# Side-chain replacements in a nanobody against a clostridial putative Se/S carrier protein

The target is the putative Se/S carrier protein-like domain-containing protein from Clostridia.

Target sequence: MEKLKGKEIIIVFRSTHDAIKAKNLLGKEGIPFEVIPTPKEISAECGISLKIEEPLKSQALQILKSWKVRYRDDLL

Starting nanobody (VHH), numbered sequentially rather than by an antibody scheme: QLQLVESGGGLVQAGGSMRLSCAASGSFINYYMGWHRQAPGKQRELVAAIVYRVTDYDDSVKGRFTISRDNTKNTVYLQMNSLKVEDTAVYYCARAEGFNSDWDYWGQGTQVTVSS

Modelled complex:
């Protein structure tokens, strides 16, 4: 099962509002995620990030883009 | 507590088809779901998994088995085609919170026997 053994990715947001919106959208869609503190090595405006397993990355980001959630594109 | 109940197993001739069902007592929409099997004297092995719209398979069943789910019925399916004697096993449905998590809920299993 190599397809589902992917690494984890971290989505960092531009605001707490964006992070909460993302959490609600992905939860309703059925995409599993973990809410984590934004890693200290990342300079970010929001201290809340989402951790998602890599096989779900493209689908998660498509949802966030379609709802205009602002995330740090340069970190992905 | 989430309960998982497998059904649909039985006896089938090699080359035949069978569909297994796994009924859940609650929603699994945000979880990994998997079909595992254990043949006599062997370790339990994961053969198919699904999360959201992503599926994956063990190489031994690729192209022959299809996992699917119906979230409105809280049910996961395993369609098994081109069955081989080697597919004879007890098949279990299980849930996990993530890929790095252990499987936390299991059904009691359903026997699949493939005769030559």
């Amino acid at each position: 099962m190599e397809k589902l053994k992917g690494k984890e990715i971290i989505i960092v947001f531009r605001s707490t509002h964006d992070a909460i919106k993302a959490k609600n959208l992905l939860g309703k869609e059925g995409i599993p995620f973990e809410v984590i503190p934004t890693p200290k090595e990342i300079s970010a405006e929001c201290g809340i990030s989402l951790k998602i397993e890599e096989p779900l990355k493209s689908q998660a980001l498509q949802i966030l883009k379609s709802w205009k959630v602002r995330y740090r594109d340069d970190l992905l | 507590q989430l309960q998982l109940v497998e059904s649909g197993g039985g006896l089938v001739q090699a080359g035949g088809s069978m569909r297994l069902s796994c009924a859940a007592s609650g929603s699994f929409i945000n979880y990994y779901m998997g079909w595992h099997r254990q043949a006599p004297g062997k370790q339990r092995e994961l053969v198919a998994a699904i999360v959201y719209r992503v599926t994956d398979y063990d190489d031994s069943v690729k192209g022959r088995f299809t996992i699917s789910r119906d979230n409105t019925k809280n049910t996961v399916y395993l369609q098994m085609n081109s069955l081989k004697v080697e597919d004879t096993a007890v098949y279990y449905c299980a849930r996990a919170e993530g890929f790095n998590s252990d499987w936390d809920y299991w059904g009691q299993g359903t026997q699949v026997t493939v005769s030559s």

All structures and binding effects described here are predicted by computation, not measured.

## 1. V54T and F99L

In the starting binder, V54 of CDR2 rests against target K3 and L4. Binder F99, in CDR3, contacts target L4 and K5, and its backbone hydrogen-bonds to target E53. The mutant ranks far lower, so the start remains the working design. No reliable binding mode emerges. Weakened nonpolar contact around target L4 is a plausible cause, but the replacements cannot be judged separately.

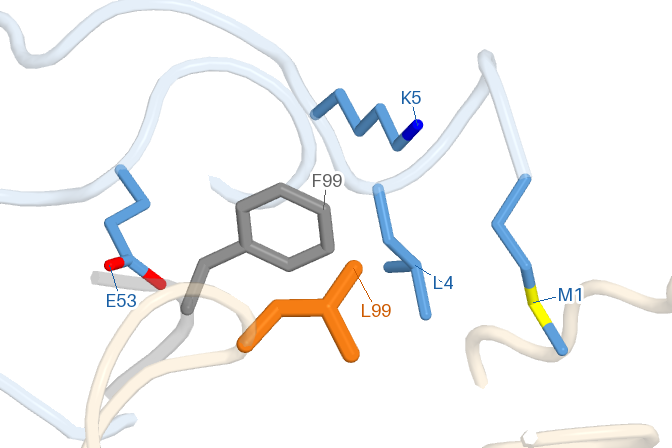
F99L overlaid on the earlier pose, with the old side chain gray, the new one orange, and target M1, L4, K5 and E53 blue. The close-ups each come from a single predicted structure, whose polar contacts are dashed; the text follows the consensus of the predictions, so the two can differ.

## 2. F99Y

This replacement adds a hydroxyl to the binder ring beside target L4 and K5. Predicted affinity decreases, and F99 stays. Y99 preserves the old contacts and hydrogen-bonds to the backbone of target M1. Binder N30 gains a bond to target G30, while binder A49 loses contact with M1. The new bonds may not repay the cost of desolvating the hydroxyl or disturbing M1.

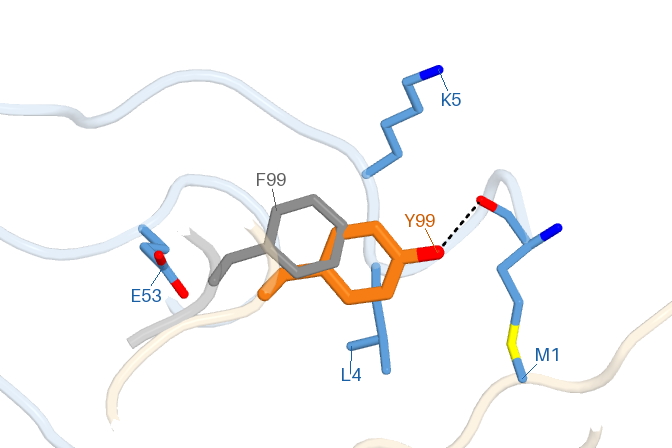
F99Y with target M1, L4, K5 and E53.

## 3. Y32R and F99D

Binder Y32, in CDR1, shares two partners with F99: both touch target L4 and hydrogen-bond to target E53. The mutant underperforms severely in silico and is discarded. It cannot be placed confidently on the target, perhaps because two charged groups substitute poorly for aromatic rings around a leucine.

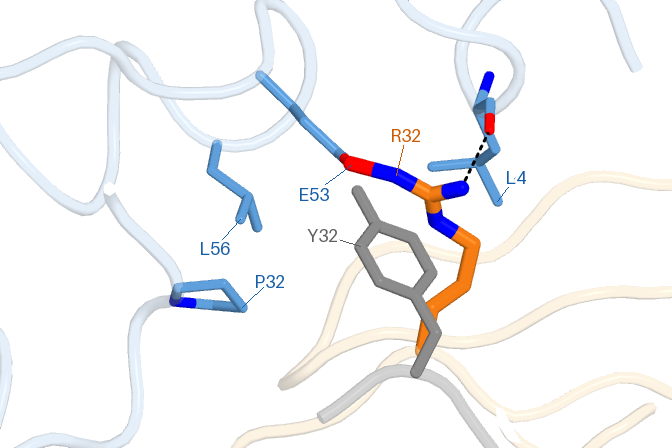
Y32R with target L4, P32, E53 and L56.

## 4. Y52L and D56F

In CDR2, binder Y52 contacts target E29, I31 and Q59, hydrogen-bonding to E29. Binder D56 lies against the target's N-terminus and bonds to the backbone of E2, K3 and L4. This mutant is a much poorer predicted binder and is dropped. Its position is uncertain. Phenylalanine cannot reproduce the aspartate's hydrogen bonds, although losing the tyrosine may also matter.

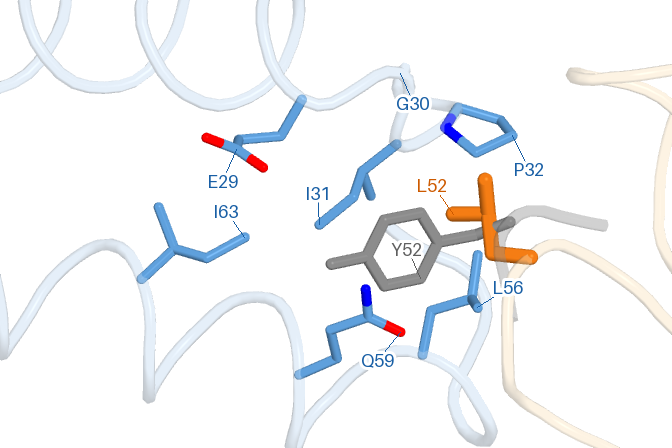
Y52L amid target residues including E29, I31 and Q59.

## 5. D56R and N100D

Binder D56 holds the target's N-terminal backbone, whereas N100 in CDR3 only grazes target E53. With both replaced, predicted affinity decreases sharply, and the working design stands. No dependable complex is obtained. Arginine is long and donates hydrogen bonds, so it probably cannot stand in for a compact acceptor; an added acid near E53 could also be unfavorable.

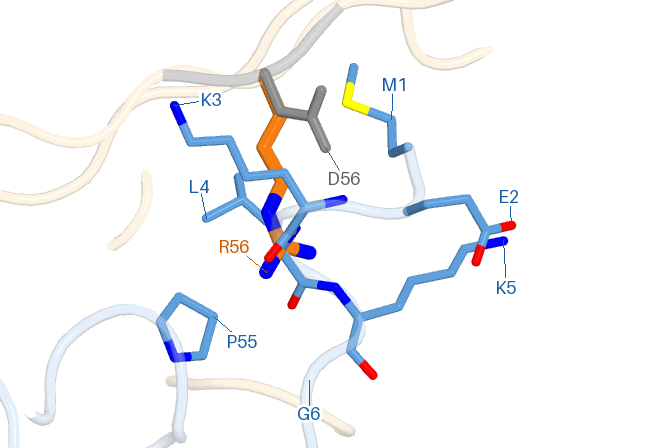
D56R overlaid on the earlier pose, with target M1 through G6 and P55.

## 6. E97R

The charge is reversed at binder E97, a CDR3 residue in marginal contact with target P32. The mutant ranks higher and becomes the working design. R97 remains just as peripheral. Elsewhere, binder Y32 gains contact with target P32, the binder N100 backbone bonds to target E53, and binder A49 parts from target M1. The benefit may be indirect, through loop shape or reduced repulsion from target acids.

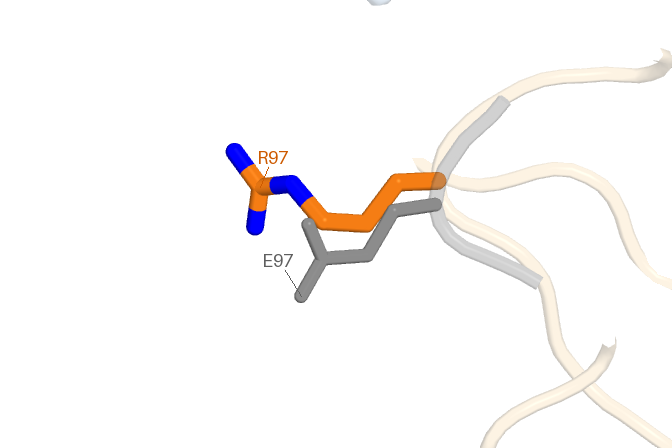
E97R, with no target residue close enough to draw.

## 7. A49V and G98S

Binder A49, in CDR2, scarcely reaches target M1 and L4, and G98, in CDR3, only brushes target E53. The mutant outperforms the working design in silico, and both replacements are carried forward. V49 now sits against M1 and L4, while S98 stays marginal. Binder V51 gains contact with target L4 and the binder T55 backbone bonds to target K3, though binder N100 loses a bond to target G6. Fuller hydrophobic packing is a likely explanation, but a contribution from serine cannot be excluded.

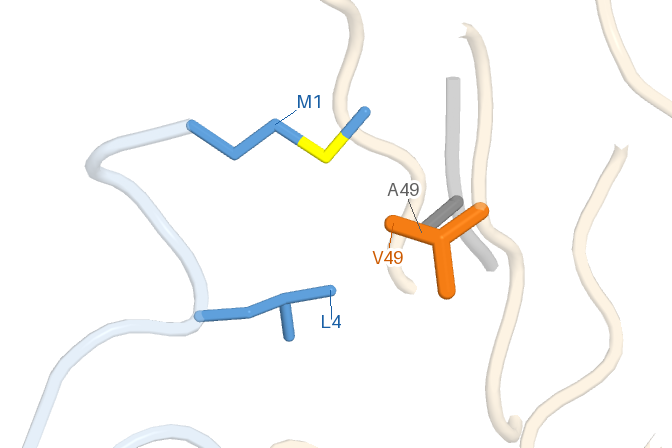
A49V with target M1 and L4.

## 8. D56Y and S98M

In the working design, D56 bonds to the backbone of target E2 and K3, and binder S98 lightly touches target E53. The mutant is far inferior by the score and is not kept. Y56 still contacts target K3 and L4 but forms neither bond, while M98 leans on E53. Binder Y32 and V51 both lose target L4, and binder N30 loses a bond to target I31. A bond gained between binder Y52 and target E29 apparently cannot offset this loosening.

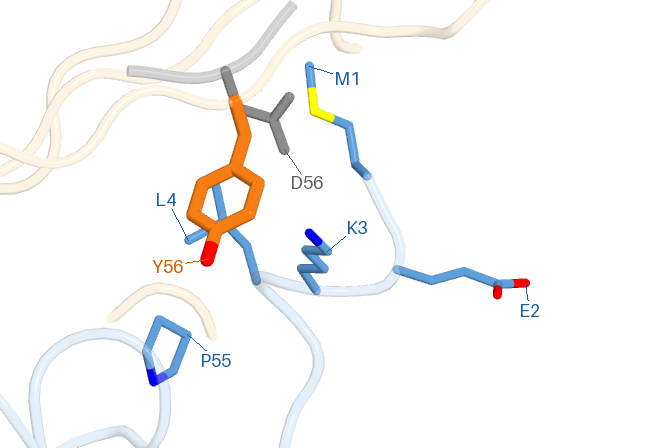
D56Y with target M1 through L4 and P55.

## 9. D58R and S98V

Both binder residues are peripheral, with D58 of CDR2 skimming target M1 and S98 skimming target E53. The result is a poorer predicted binder, and neither replacement is retained. R58 stays marginal and V98 settles against E53, but binder V51 loses target L4. A branched side chain at 98 may shift the binder, or the charge reversal may be responsible.

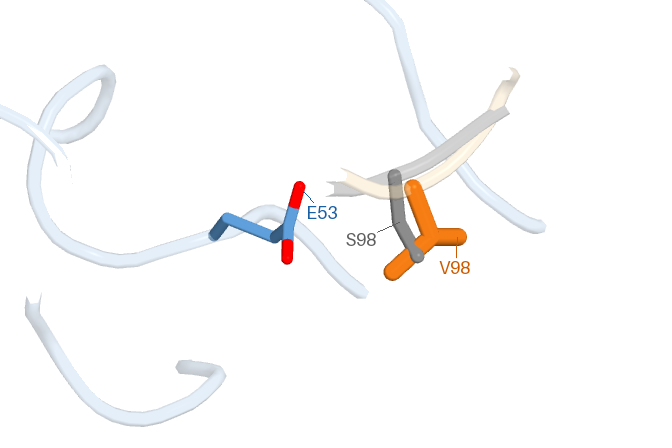
S98V with target E53.

## 10. V54L and D102G

Binder V54 contacts target L4, while D102 in CDR3 has no persistent target partner. Predicted affinity increases, making this mutant the working design. L54 spans target L4 and L56, and G102 remains out of contact. Binder S98 closes on target E53 and binder N100 regains its bond to target G6, although binder Y32 loses L4. The longer leucine plausibly covers the hydrophobic patch better, but removing a charge from CDR3 may also help.

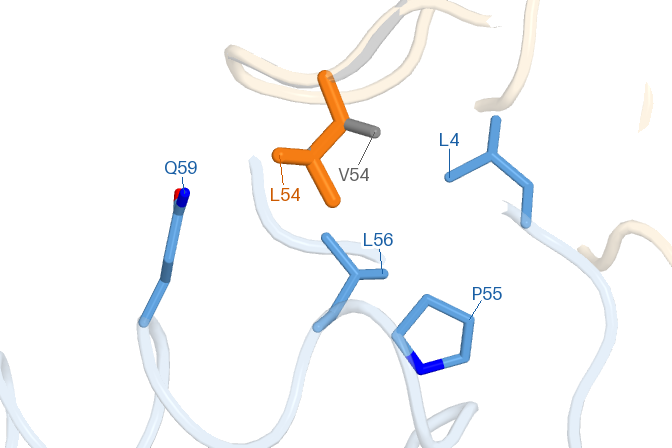
V54L with target L4, P55, L56 and Q59.

## 11. R97L and F99D

Binder R97 lies at the fringe of target P32 and F33, and binder F99 covers target L4 and K5. The mutant ranks far lower and is set aside. No trustworthy arrangement is predicted. As in mutant 3, aspartate removes an aromatic surface from L4, which suggests that the ring matters, although neither mutant isolates F99D.

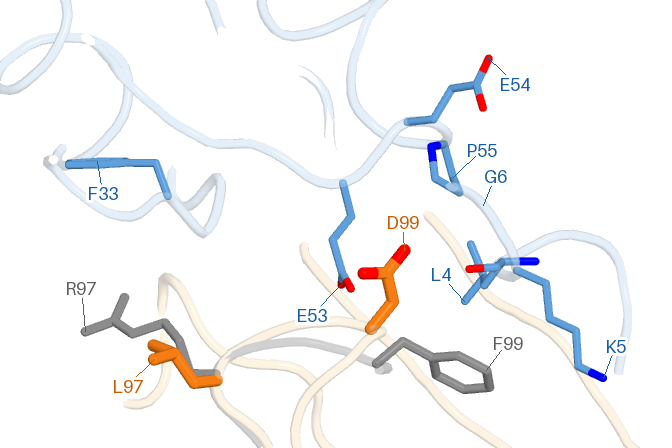
F99D and R97L overlaid on the earlier pose, with target residues including L4, K5, F33 and E53.

## 12. Y52Q and L54S

Binder Y52 lies along target E29, I31 and Q59, and binder L54 bridges target L4 and L56. In silico the mutant underperforms by a wide margin, leaving the working design unchanged. Q52 touches L56 and hydrogen-bonds to Q59, while S54 meets target L4 and P55. Among other rearrangements, binder I29 loses target G30, and binder N30 trades its bond to target G27 for one to E29. Smaller polar side chains probably leave the nonpolar surface poorly covered and let the binder slip.

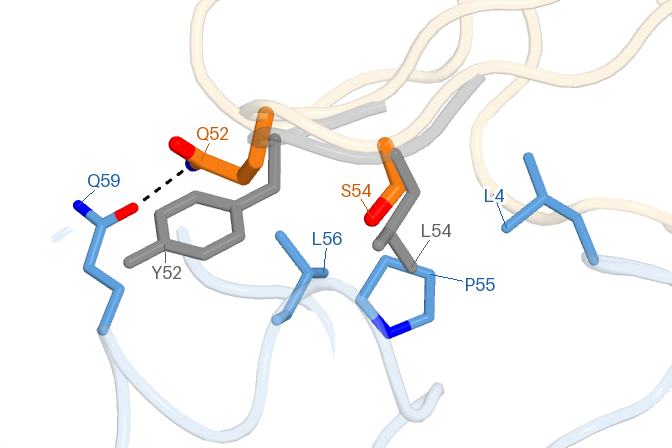
Y52Q and L54S, with the old binder overlaid on the new pose beside target L4, P55, L56 and Q59.

## 13. N100R

Binder N100 hydrogen-bonds to the backbone of target G6 and, through both side chain and backbone, to target E53. Predicted affinity is essentially unchanged, and N100 is kept. R100 preserves the backbone bond to E53 and reaches target E8. That contact may balance the lost side-chain bonds, or those bonds may contribute little.

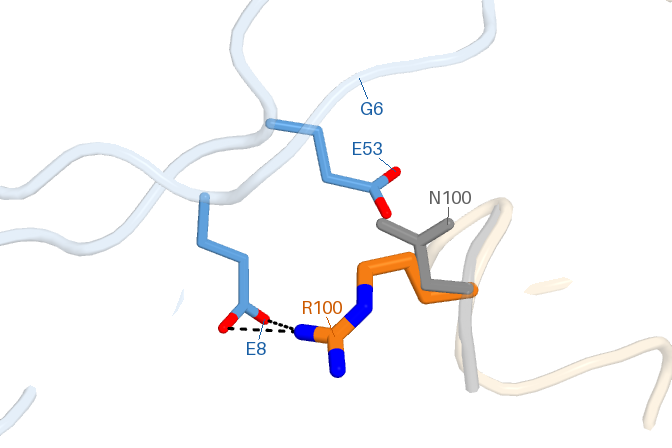
N100R with target G6, E8 and E53.

## 14. V51A and D58S

Binder V51, in CDR2, nestles among target L4, P32 and L56, whereas binder D58 hardly meets target M1. The mutant is inferior by the score and is not adopted. A51 retains only P32, and S58 stays marginal. Binder Y52 and R97 gain contact with target G30 and E34, respectively, while binder N100 loses its bond to target G6. A gap beside the two target leucines is the likelier cause, though V51A is not tested alone.

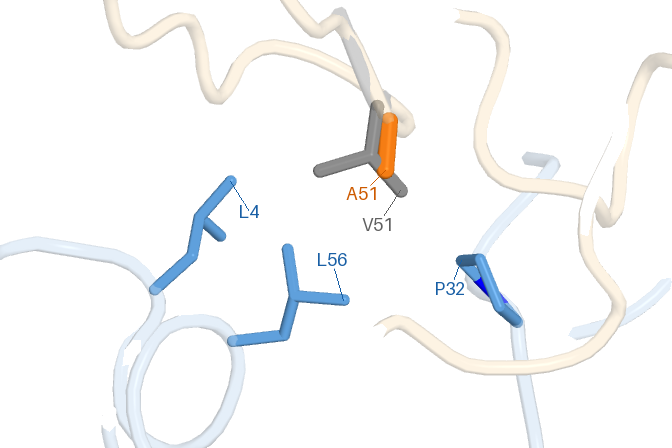
V51A with target L4, P32 and L56.

## 15. V51F and D56R

Larger side chains replace binder V51, between target L4, P32 and L56, and binder D56, on the target's N-terminal backbone. Predicted affinity decreases steeply, and the mutant is rejected. No convincing complex remains to explain why. Lost backbone bonds would fit the other replacements at 56, and phenylalanine may also crowd the valine's site.

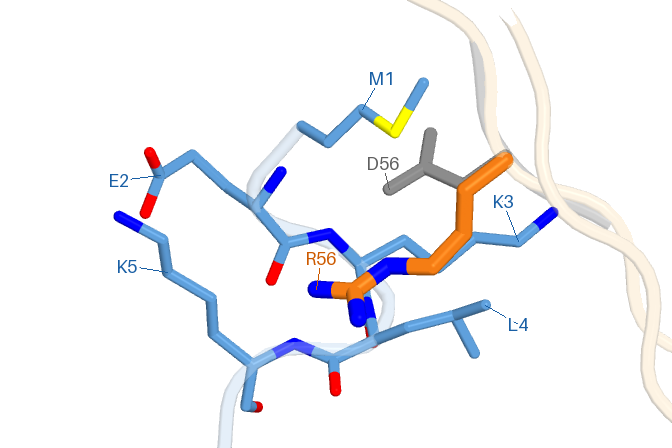
D56R overlaid on the earlier pose, with target M1 through K5.

## 16. F28I

Binder F28, in CDR1, makes no lasting contact with the target. The mutant ranks about level with the working design, which is retained. I28 also finds no partner, consistent with a position outside the interface.

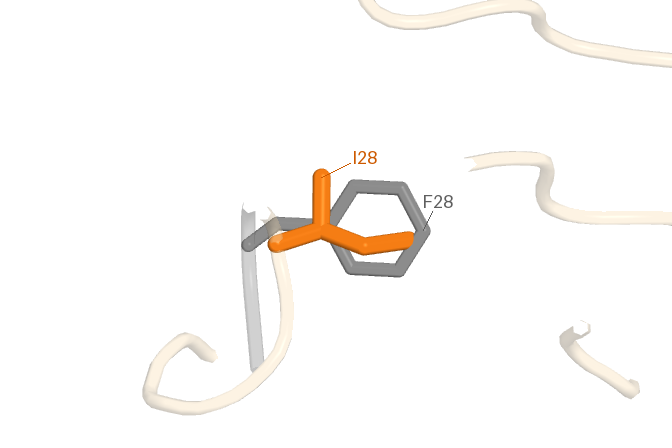
F28I, with no target residue near enough to show.

## The final design and what the target favors

The best design is mutant 10, which carries A49V, V54L, E97R, G98S and D102G. It ranks far higher than the start, and its interface is predicted with confidence.

Final sequence: QLQLVESGGGLVQAGGSMRLSCAASGSFINYYMGWHRQAPGKQRELVAVIVYRLTDYDDSVKGRFTISRDNTKNTVYLQMNSLKVEDTAVYYCARARSFNSGWDYWGQGTQVTVSS

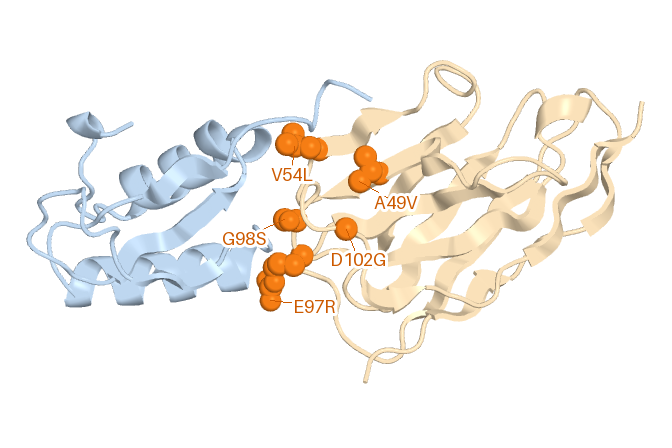
The final complex, with the target pale blue, the binder pale orange, and side chains that differ from the start as orange spheres.

The predictions favor a binder that surrounds target L4 and nearby M1, P32 and L56 with nonpolar side chains: valines at 49 and 51, leucine at 54 and phenylalanine at 99, where even tyrosine ranks lower. They also favor aspartate at binder position 56, bonded to the backbone of target E2, K3 and L4. Around this core, binder Y32, S98 and N100 engage target E53, while binder I29, N30 and Y52 cover parts of the target stretch from L26 to I31. Arginine is preferred to glutamate at binder position 97, and F28I and N100R are tolerated.

The predictions argue against bulky or positive residues at binder position 56, small polar residues at 54, resizing V51, and removing the rings at 32, 52 or 99. These cautions come from paired replacements, so each is an inference. Extra contacts at the rim do not appear to compensate for looser packing around target L4 or lost bonds to the target's N-terminal backbone.